# Designing a nanobody against a mycobacterial excisionase

The target was an excisionase family DNA-binding protein from Mycobacteriaceae, or possibly one domain of it.

Target sequence: MANTWLMATEAADHAKVSTWTIREAVKQGELPAYAVGRSGRQYRLRVQDVDDWMMSRAWEPEWARPQNL

Starting nanobody (VHH): EVQLVESGGGTVQPGGSLRLSCEVSGTSFTLITSGWDRQAPGKQRELVATINRRGNIHYADSVKGRFAISRDKDKNTVYLEMNNLKPEDTAVYYCDVIIDLEDDDDLRFSWGQGTQVTVSS

Folding the sequences together gives this model.
């Protein structure tokens, strides 16, 4: 079972989007990413940030946003 | 390709303040995310703070309200203002970045050599 950190491919699987979509969201600054550890070429995403990103995609209907939960 | 130079570390008394700086230099890159992590002796390296190119900021719970991350886009420099420092903040602090190289489709991770912060009476 994974903890709160995801690789880009795992984030894509979690959100049911392409890895390209994840990388583009990171490049545009819409989806936070973290340089965790000493790996030379990889970054990580937090599951909560991916969930928040899916909920905060501004083009989605207002009913999809949590207001006071 | 890119180089990170950290500065601003040192020794302070509890309750004191320090400002860390990380200058990012190189050719043909875009700074996507920058941030700081730290490692105390005998402990695992932990995330401290990040800021992305849109200005979205994240802090570790242990530093919220005491640390402030910022950047100067004109100088490709990332700052960490550390206030109300405590002995448990003693660690080597590393500047970390995620960068986009203009002629590469993948994002790259890079980090600095670290700067020591010591909080002791």
């Amino acid at each position: 079972m994974a903890n709160t950190w995801l690789m880009a491919t795992e984030a894509a699987d979690h959100a049911k989007v392409s890895t390209w979509t994840i990388r583009e969201a990171v490049k545009q600054g819409e989806l936070p990413a973290y340089a965790v550890g000493r790996s030379g070429r990889q970054y990580r995403l937090r599951v909560q940030d991916v969930d928040d990103w899916m909920m905060s995609r501004a083009w989605e209907p207002e009913w999809a946003r949590p207001q006071n939960l | 390709e890119v180089q990170l130079v950290e500065s601003g570390g040192g020794t302070v008394q509890p309750g004191g303040s320090l400002r860390l700086s990380c200058e990012v230099s190189g050719t043909s890159f875009t700074l996507i995310t920058s941030g700081w992590d730290r490692q105390a002796p005998g402990k695992q390296r932990e995330l401290v703070a990040t800021i992305n190119r849109r200005g979205n900021i994240h802090y570790a719970d242990s530093v919220k309200g005491r640390f402030a991350i910022s950047r100067d886009k004109d100088k490709n420099t990332v700052y960490l203002e550390m206030n109300n420092l405590k002995p448990e903040d003693t660690a080597v602090y590393y500047c970390d970045v995620i960068i986009d190289l203009e002629d590469d489709d993948d994002l790259r991770f890079s980090w600095g050599q670290g700067t020591q912060v010591t909080v002791s009476s």

The site lay mainly between the target's R23 and R46, spanning part of a helix, short strands and their connecting loops. Numbering is sequential along each chain rather than following an antibody scheme.

All structures and changes in binding described here were computer predictions, not laboratory measurements. A script chose the mutations, always in the nanobody, and each candidate was compared with the working design, the best one up to that point. The starting nanobody had no reliably predicted position on the target.

## 1. T50→L, H58→M and D96→F

The first candidate put hydrophobic residues at CDR2 positions 50 and 58 and CDR3 position 96, none of which had known contacts. The modelled interaction got weaker. The candidate could not be placed reliably either, so no contacts explained the decline, and it was dropped.

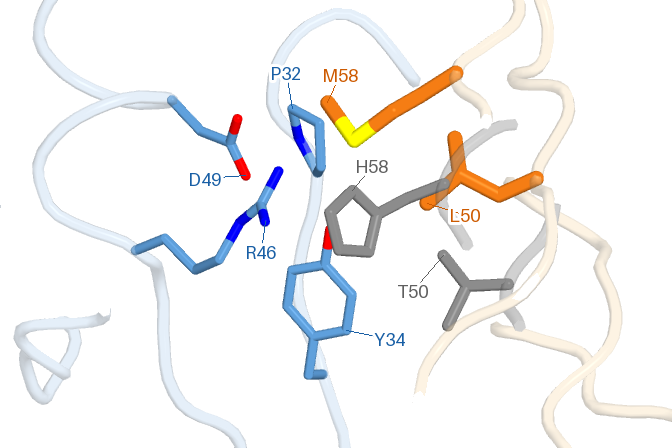
H58→M and T50→L near the target's Y34, R46 and D49, with old side chains in gray, new ones in orange and target residues in blue. Throughout, dashed lines are the polar contacts of just the one model drawn; the description keeps to bonds found in a majority of the models.

## 2. T33→N, D100→L and F109→E

T33 in CDR1 remained polar, while in CDR3 D100 lost its charge and F109 acquired one. None had a known partner. Predicted affinity fell. With the binding position still uncertain, no single mutation could be blamed, and the starting sequence stayed.

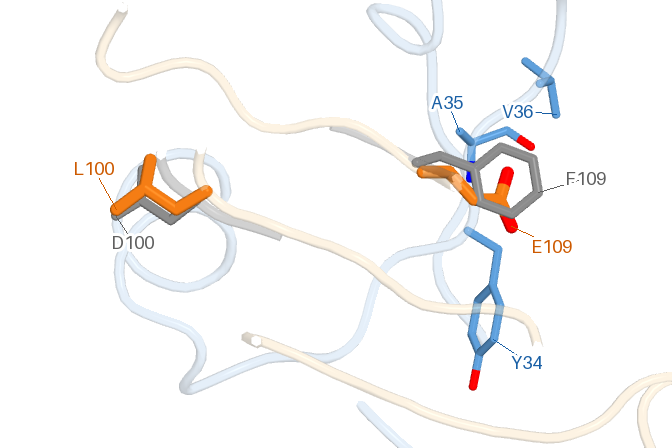
F109→E and D100→L with the target's Y34, A35 and V36, the old binder laid onto the new pose.

## 3. I32→V, N56→R and R108→E

This candidate shortened I32 in CDR1, added a positive charge in CDR2 and reversed a charge in CDR3, again with no established contacts. Predicted affinity was essentially unchanged. No dependable complex emerged, and the mutations were not kept.

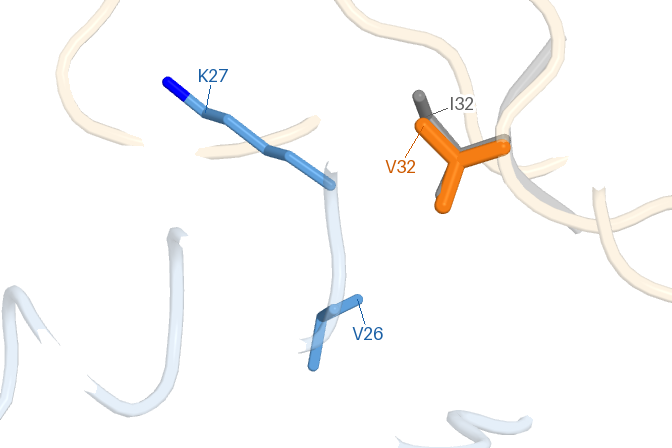
I32→V beside the target's V26 and K27.

## 4. R53→I and D96→W

Two charged residues without known partners, R53 in CDR2 and D96 in CDR3, became hydrophobic. The modelled interaction got stronger, and this became the working design.

The nanobody now had a credible position, with I53 against the target's Q28 and W96 against its Y34 and A35. Tryptophan's broad ring plausibly suited that nonpolar strand surface better than aspartate, which is costly to bury. Neither mutation was tested alone, however, and phenylalanine at 96 had not rescued candidate 1.

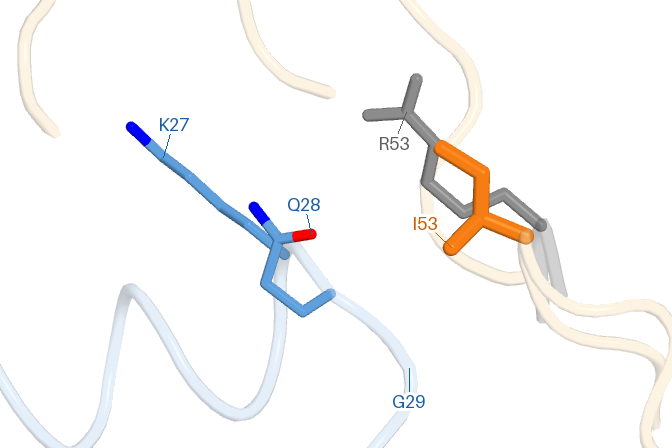
R53→I beside the target's K27, Q28 and G29.

## 5. F109→V

In CDR3, F109 lay against the target's A35, R38, S39, G40, Q42 and Y43, and made a backbone hydrogen bond with G40. With valine there, predicted affinity rose, and the mutation was carried forward.

V109 kept that bond and the packing on A35, Q42 and Y43. The nanobody's Y94 and R45 also reached the target's R38, although R45 brought a like charge close. A compact hydrophobic side chain probably let the two backbones sit together more comfortably.

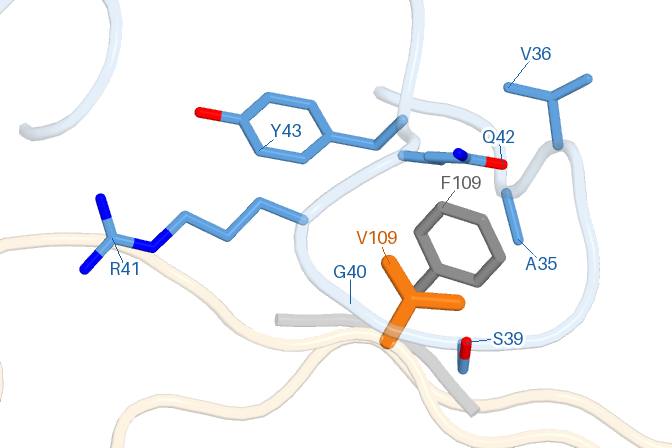
F109→V among the target's A35, G40, Q42 and Y43.

## 6. I53→V

By now, I53 in CDR2 only grazed the target's K27, Q28 and G29. Shortening it to valine left the modelled interaction about the same. V53 rested on Q28, while the nanobody's Y94 and W111 lost contact with the target's R38. The position seemed indifferent to this small trim, and isoleucine stayed.

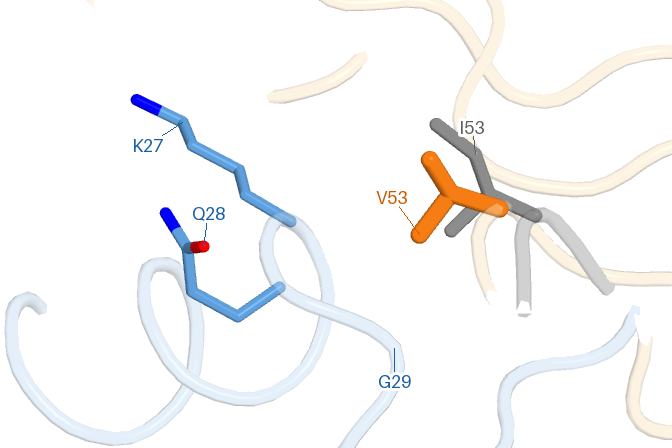
I53→V next to the target's K27, Q28 and G29.

## 7. R108→W

R108 in CDR3 sat close to the target's R41, one positive charge beside another. Tryptophan in its place strengthened the modelled interaction and joined the working design.

W108 packed on the target's G40 and R41. The nanobody's W111 gained packing and a hydrogen bond at the target's S39, while its R45 and Y94 left R38. The likely benefit was twofold: less repulsion, and an aromatic face of the kind that arginine readily lies against.

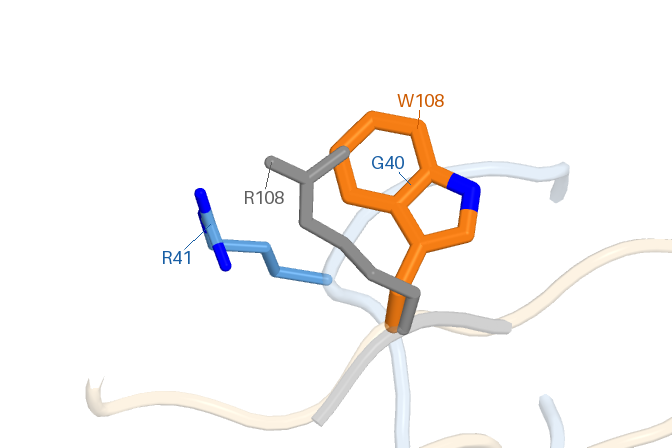
R108→W beside the target's G40 and R41.

## 8. I32→L, I98→V and V109→T

I32 in CDR1 touched the target's V26 and K27. In CDR3, I98 touched A33 and Y34, while V109 packed on A35 and Y43 and bonded to G40's backbone. Predicted affinity fell sharply, and the candidate was discarded.

The nanobody could no longer be placed with confidence. Reshaping one hydrophobic contact, shortening another and making a third polar may together have spoiled a close fit, but their effects could not be separated.

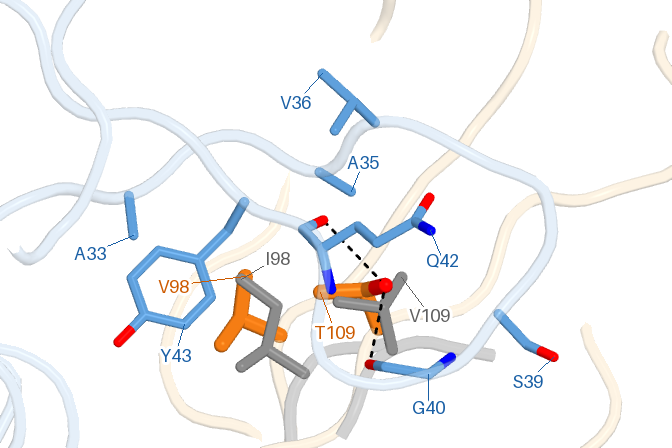
V109→T and I98→V with the target's A33, A35, G40 and Y43.

## 9. I98→D

Here CDR3's I98, which packed on the target's A33 and Y34, was changed alone. The modelled interaction became far weaker, and the complex lost its defined arrangement. Aspartate probably failed because it set a charge against a methyl group and an aromatic ring, which offer little in return for lost water. I98 was retained.

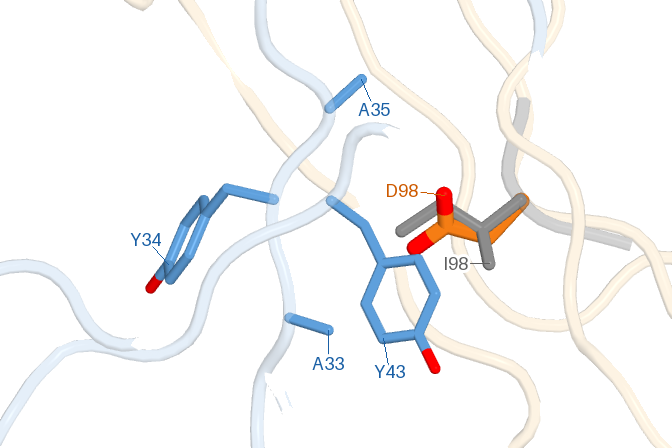
I98→D near the target's A33 and Y34, the variant laid onto the earlier design's pose.

## 10. R54→H and W108→Y

R54 in CDR2 packed along the target's Q28, G29 and E30, hydrogen-bonding to Q28's backbone and forming a salt bridge with E30. W108 in CDR3 covered G40 and R41. Predicted affinity fell, so neither mutation was kept.

H54 preserved the hydrogen bond and touched G29, but lost the salt bridge. Y108 reached only G40. Either the missing charge pair or the smaller ring could have been responsible.

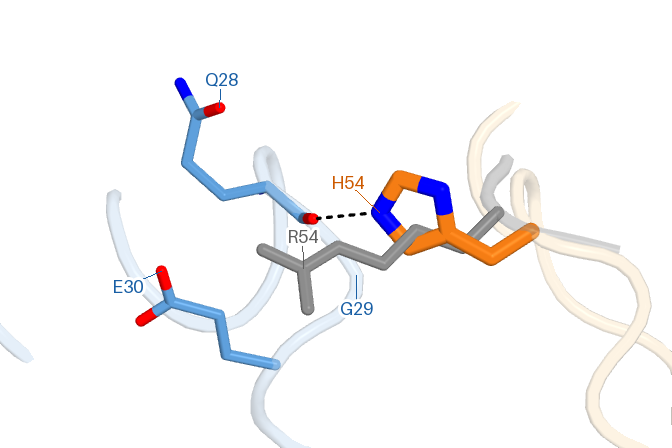
R54→H beside the target's Q28, G29 and E30.

## 11. L107→W

L107 in CDR3 nestled among the target's V26, K27 and Y43, where helix met strand. Enlarging it to tryptophan made the modelled interaction much weaker, and leucine stayed.

W107 kept those partners and added R23, but the nanobody's D100 and D106 lost their packing on the target's K27 and R23, respectively. The bulky ring apparently displaced its neighbours, so touching more of the target did not mean fitting better.

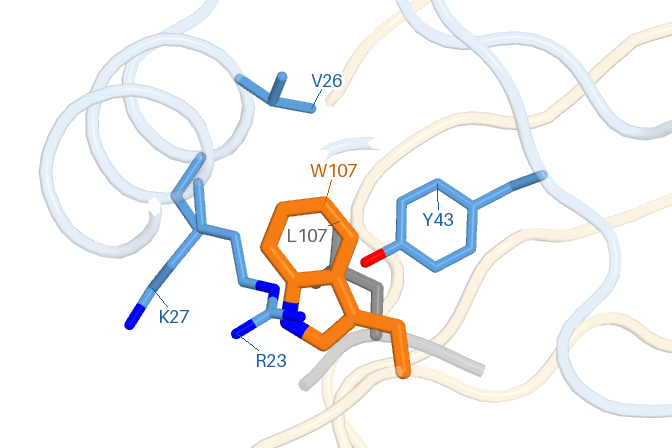
L107→W among the target's R23, V26, K27 and Y43.

## 12. T50→L, I53→Y and L107→F

In CDR2, T50 lay against the target's Y34 and I53 brushed K27, Q28 and G29. CDR3's L107 contacted V26, K27 and Y43. A steep fall in predicted affinity followed, and the candidate was dropped.

No reliable complex remained to inspect. Crowding at 107 would agree with candidate 11, although the larger residues at 50 and 53 could also have interfered.

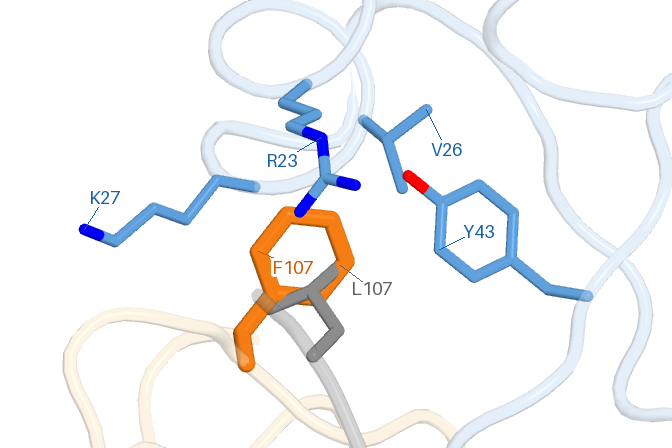
L107→F with the target's R23, V26, K27 and Y43.

## 13. I32→W and V109→F

Aromatic rings replaced CDR1's I32, which met the target's V26 and K27, and CDR3's V109, which met A35 and Y43 and bonded to G40. The modelled interaction weakened greatly, and both mutations were rejected.

The nanobody shifted. W32 touched only K27, while F109 kept valine's contacts and extended to V26 and A33. New hydrogen bonds formed elsewhere, but the nanobody's L47 and T50 left the target's Y34, and its R54 lost the bond to Q28. The added bulk probably pushed it out of register.

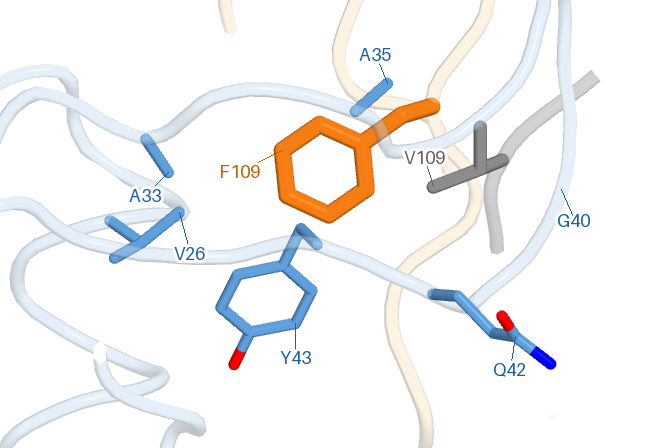
V109→F among the target's V26, A33, A35 and Y43.

## 14. R54→W and D104→E

Both original residues formed salt bridges: CDR2's R54 with the target's E30, alongside its contacts with Q28 and G29, and CDR3's D104 with R41. Predicted affinity declined, and the working design stood.

E104 maintained its bridge. W54 still met Q28 and G29 but lost E30, as histidine had. This suggested that the positive charge at 54 mattered, though neither candidate isolated it.

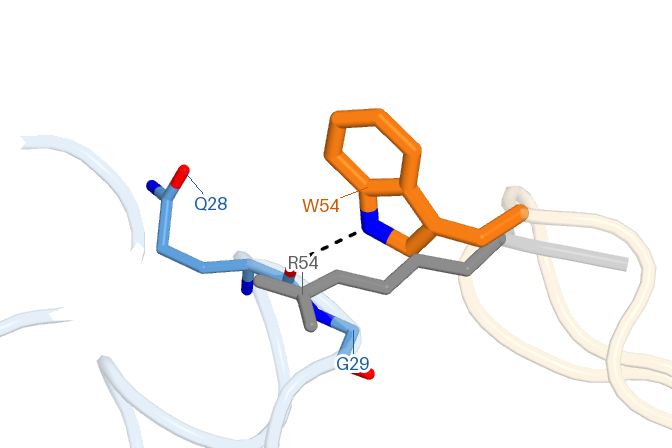
R54→W near the target's Q28 and G29, the old binder laid onto the new pose.

## 15. V109→I

This mutation added a single carbon to CDR3's V109, which packed on the target's A35 and Y43 and paired with G40's backbone. The modelled interaction became much weaker, so valine stayed.

I109 kept those contacts and added R41 and Q42. However, the nanobody's D106 lost its hydrogen bond to the target's Y43, and its W111 traded a bond with S39 for one with G37. As with phenylalanine, extra volume seemed to disturb the surrounding fit.

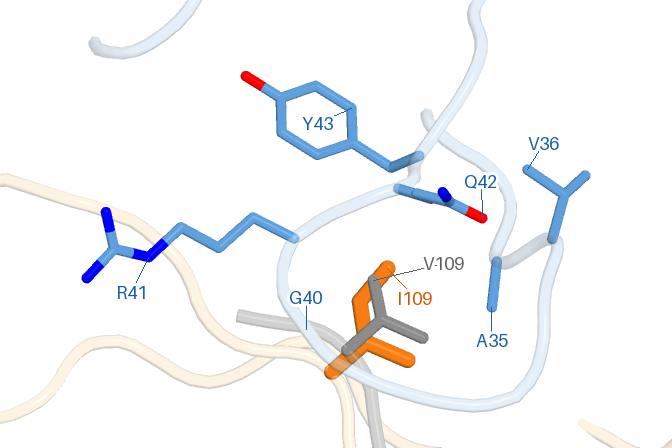
V109→I among the target's A35, R41, Q42 and Y43.

## 16. D106→P

D106 in CDR3 packed on the target's R23, R41 and Y43, with a salt bridge to R23 and a hydrogen bond to Y43. Proline lowered predicted affinity and was not kept. P106 made no lasting contact with the target. Losing a carboxylate that served both a charged and a polar partner was the likely cause.

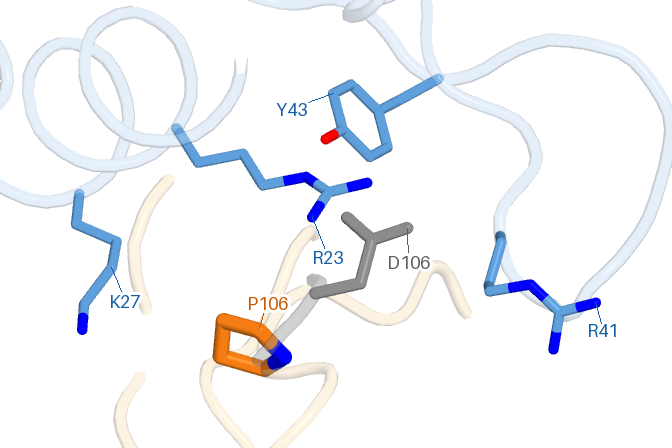
D106→P near the target's R23, R41 and Y43.

## 17. H58→D, E102→P and D103→G

Neither H58 in CDR2 nor E102 and D103 in CDR3 touched the target consistently. With all three changed, predicted affinity rose, giving a new working design.

D58 formed a salt bridge with the target's R46, and the nanobody's L107 gained a backbone hydrogen bond to R41. P102 and G103 still made no lasting contact. The new charge pair was a plausible explanation, but proline and glycine may also have helped by reshaping the loop.

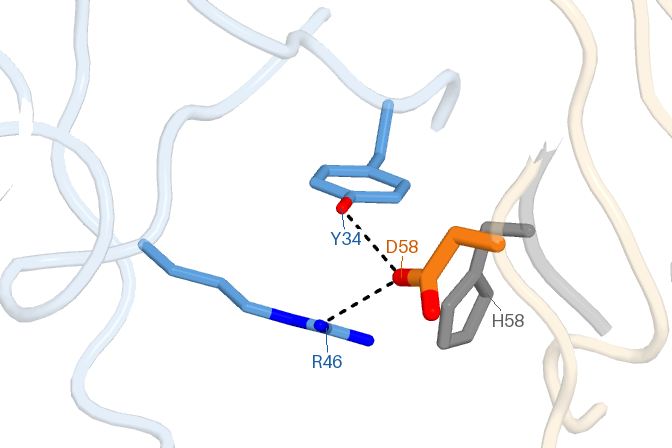
H58→D beside the target's Y34 and R46.

## 18. T50→P, D58→E and D106→K

In CDR2, T50 touched the target's Y34 and D58 paired with R46. CDR3's D106 engaged R23, R41 and Y43. The modelled interaction got far weaker, and the candidate was discarded.

P50 still touched Y34, and E58 kept the salt bridge while adding a hydrogen bond to Y34. K106, however, merely brushed R23. Despite new contacts elsewhere, the nanobody's D104 and L107 lost their bonds to the target's R41, and its R45 lost one to G37. Placing lysine between two arginines was the likeliest problem, though it was not tested alone.

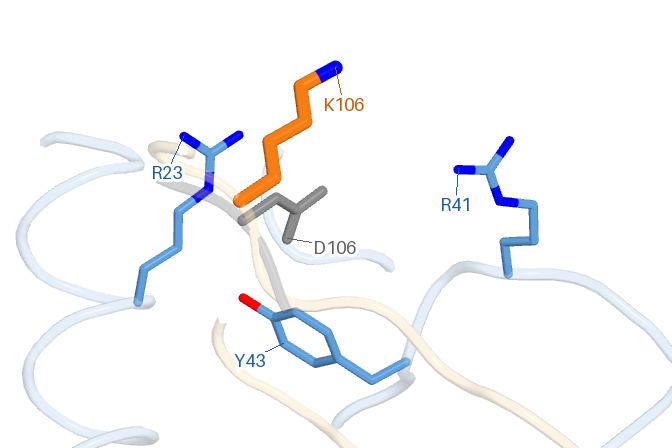
D106→K near the target's R23, R41 and Y43.

## What the predictions favored

Candidate 17 was the best overall, carrying R53→I, H58→D, D96→W, E102→P, D103→G, R108→W and V at 109 from F109→V. Its modelled interaction was far stronger than the starting nanobody's, and its interface was confidently predicted.

Final sequence: EVQLVESGGGTVQPGGSLRLSCEVSGTSFTLITSGWDRQAPGKQRELVATINIRGNIDYADSVKGRFAISRDKDKNTVYLEMNNLKPEDTAVYYCWVIIDLPGDDDLWVSWGQGTQVTVSS

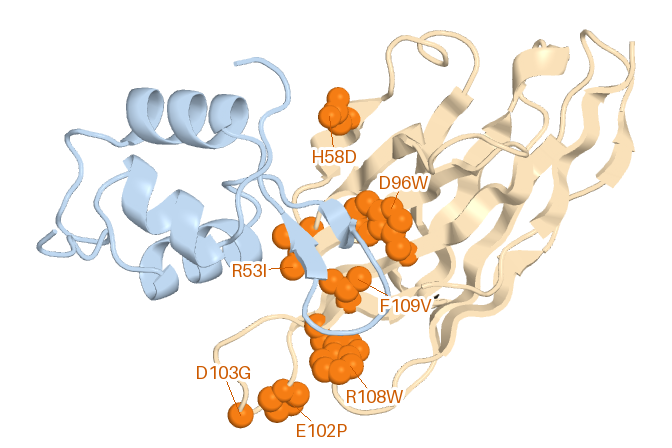
The whole final complex, with the target in pale blue, the binder in pale orange and side chains differing from the start as orange spheres.

The predictions favored a closely fitted hydrophobic core, built mostly from CDR3. The nanobody's W96 and I98 covered the target's A33, Y34 and A35, while its I32 and L107 met V26 and K27. Position 109 did best with valine, packed against the target's A35 and Y43 beside a backbone bond to G40. Tryptophan at 108 suited the target's G40 and R41, and the framework's W111 lay along the neighbouring strand and loop.

Around that core, the predictions favored complementary charges. The nanobody's D58, D100, D104 and D106 paired with the target's R46, K27, R41 and R23, respectively, while its R54 reached E30. They argued against a charge at 98, side chains larger than leucine at 107 or valine at 109, loss of the acid at 106, and positive residues facing the target's arginines.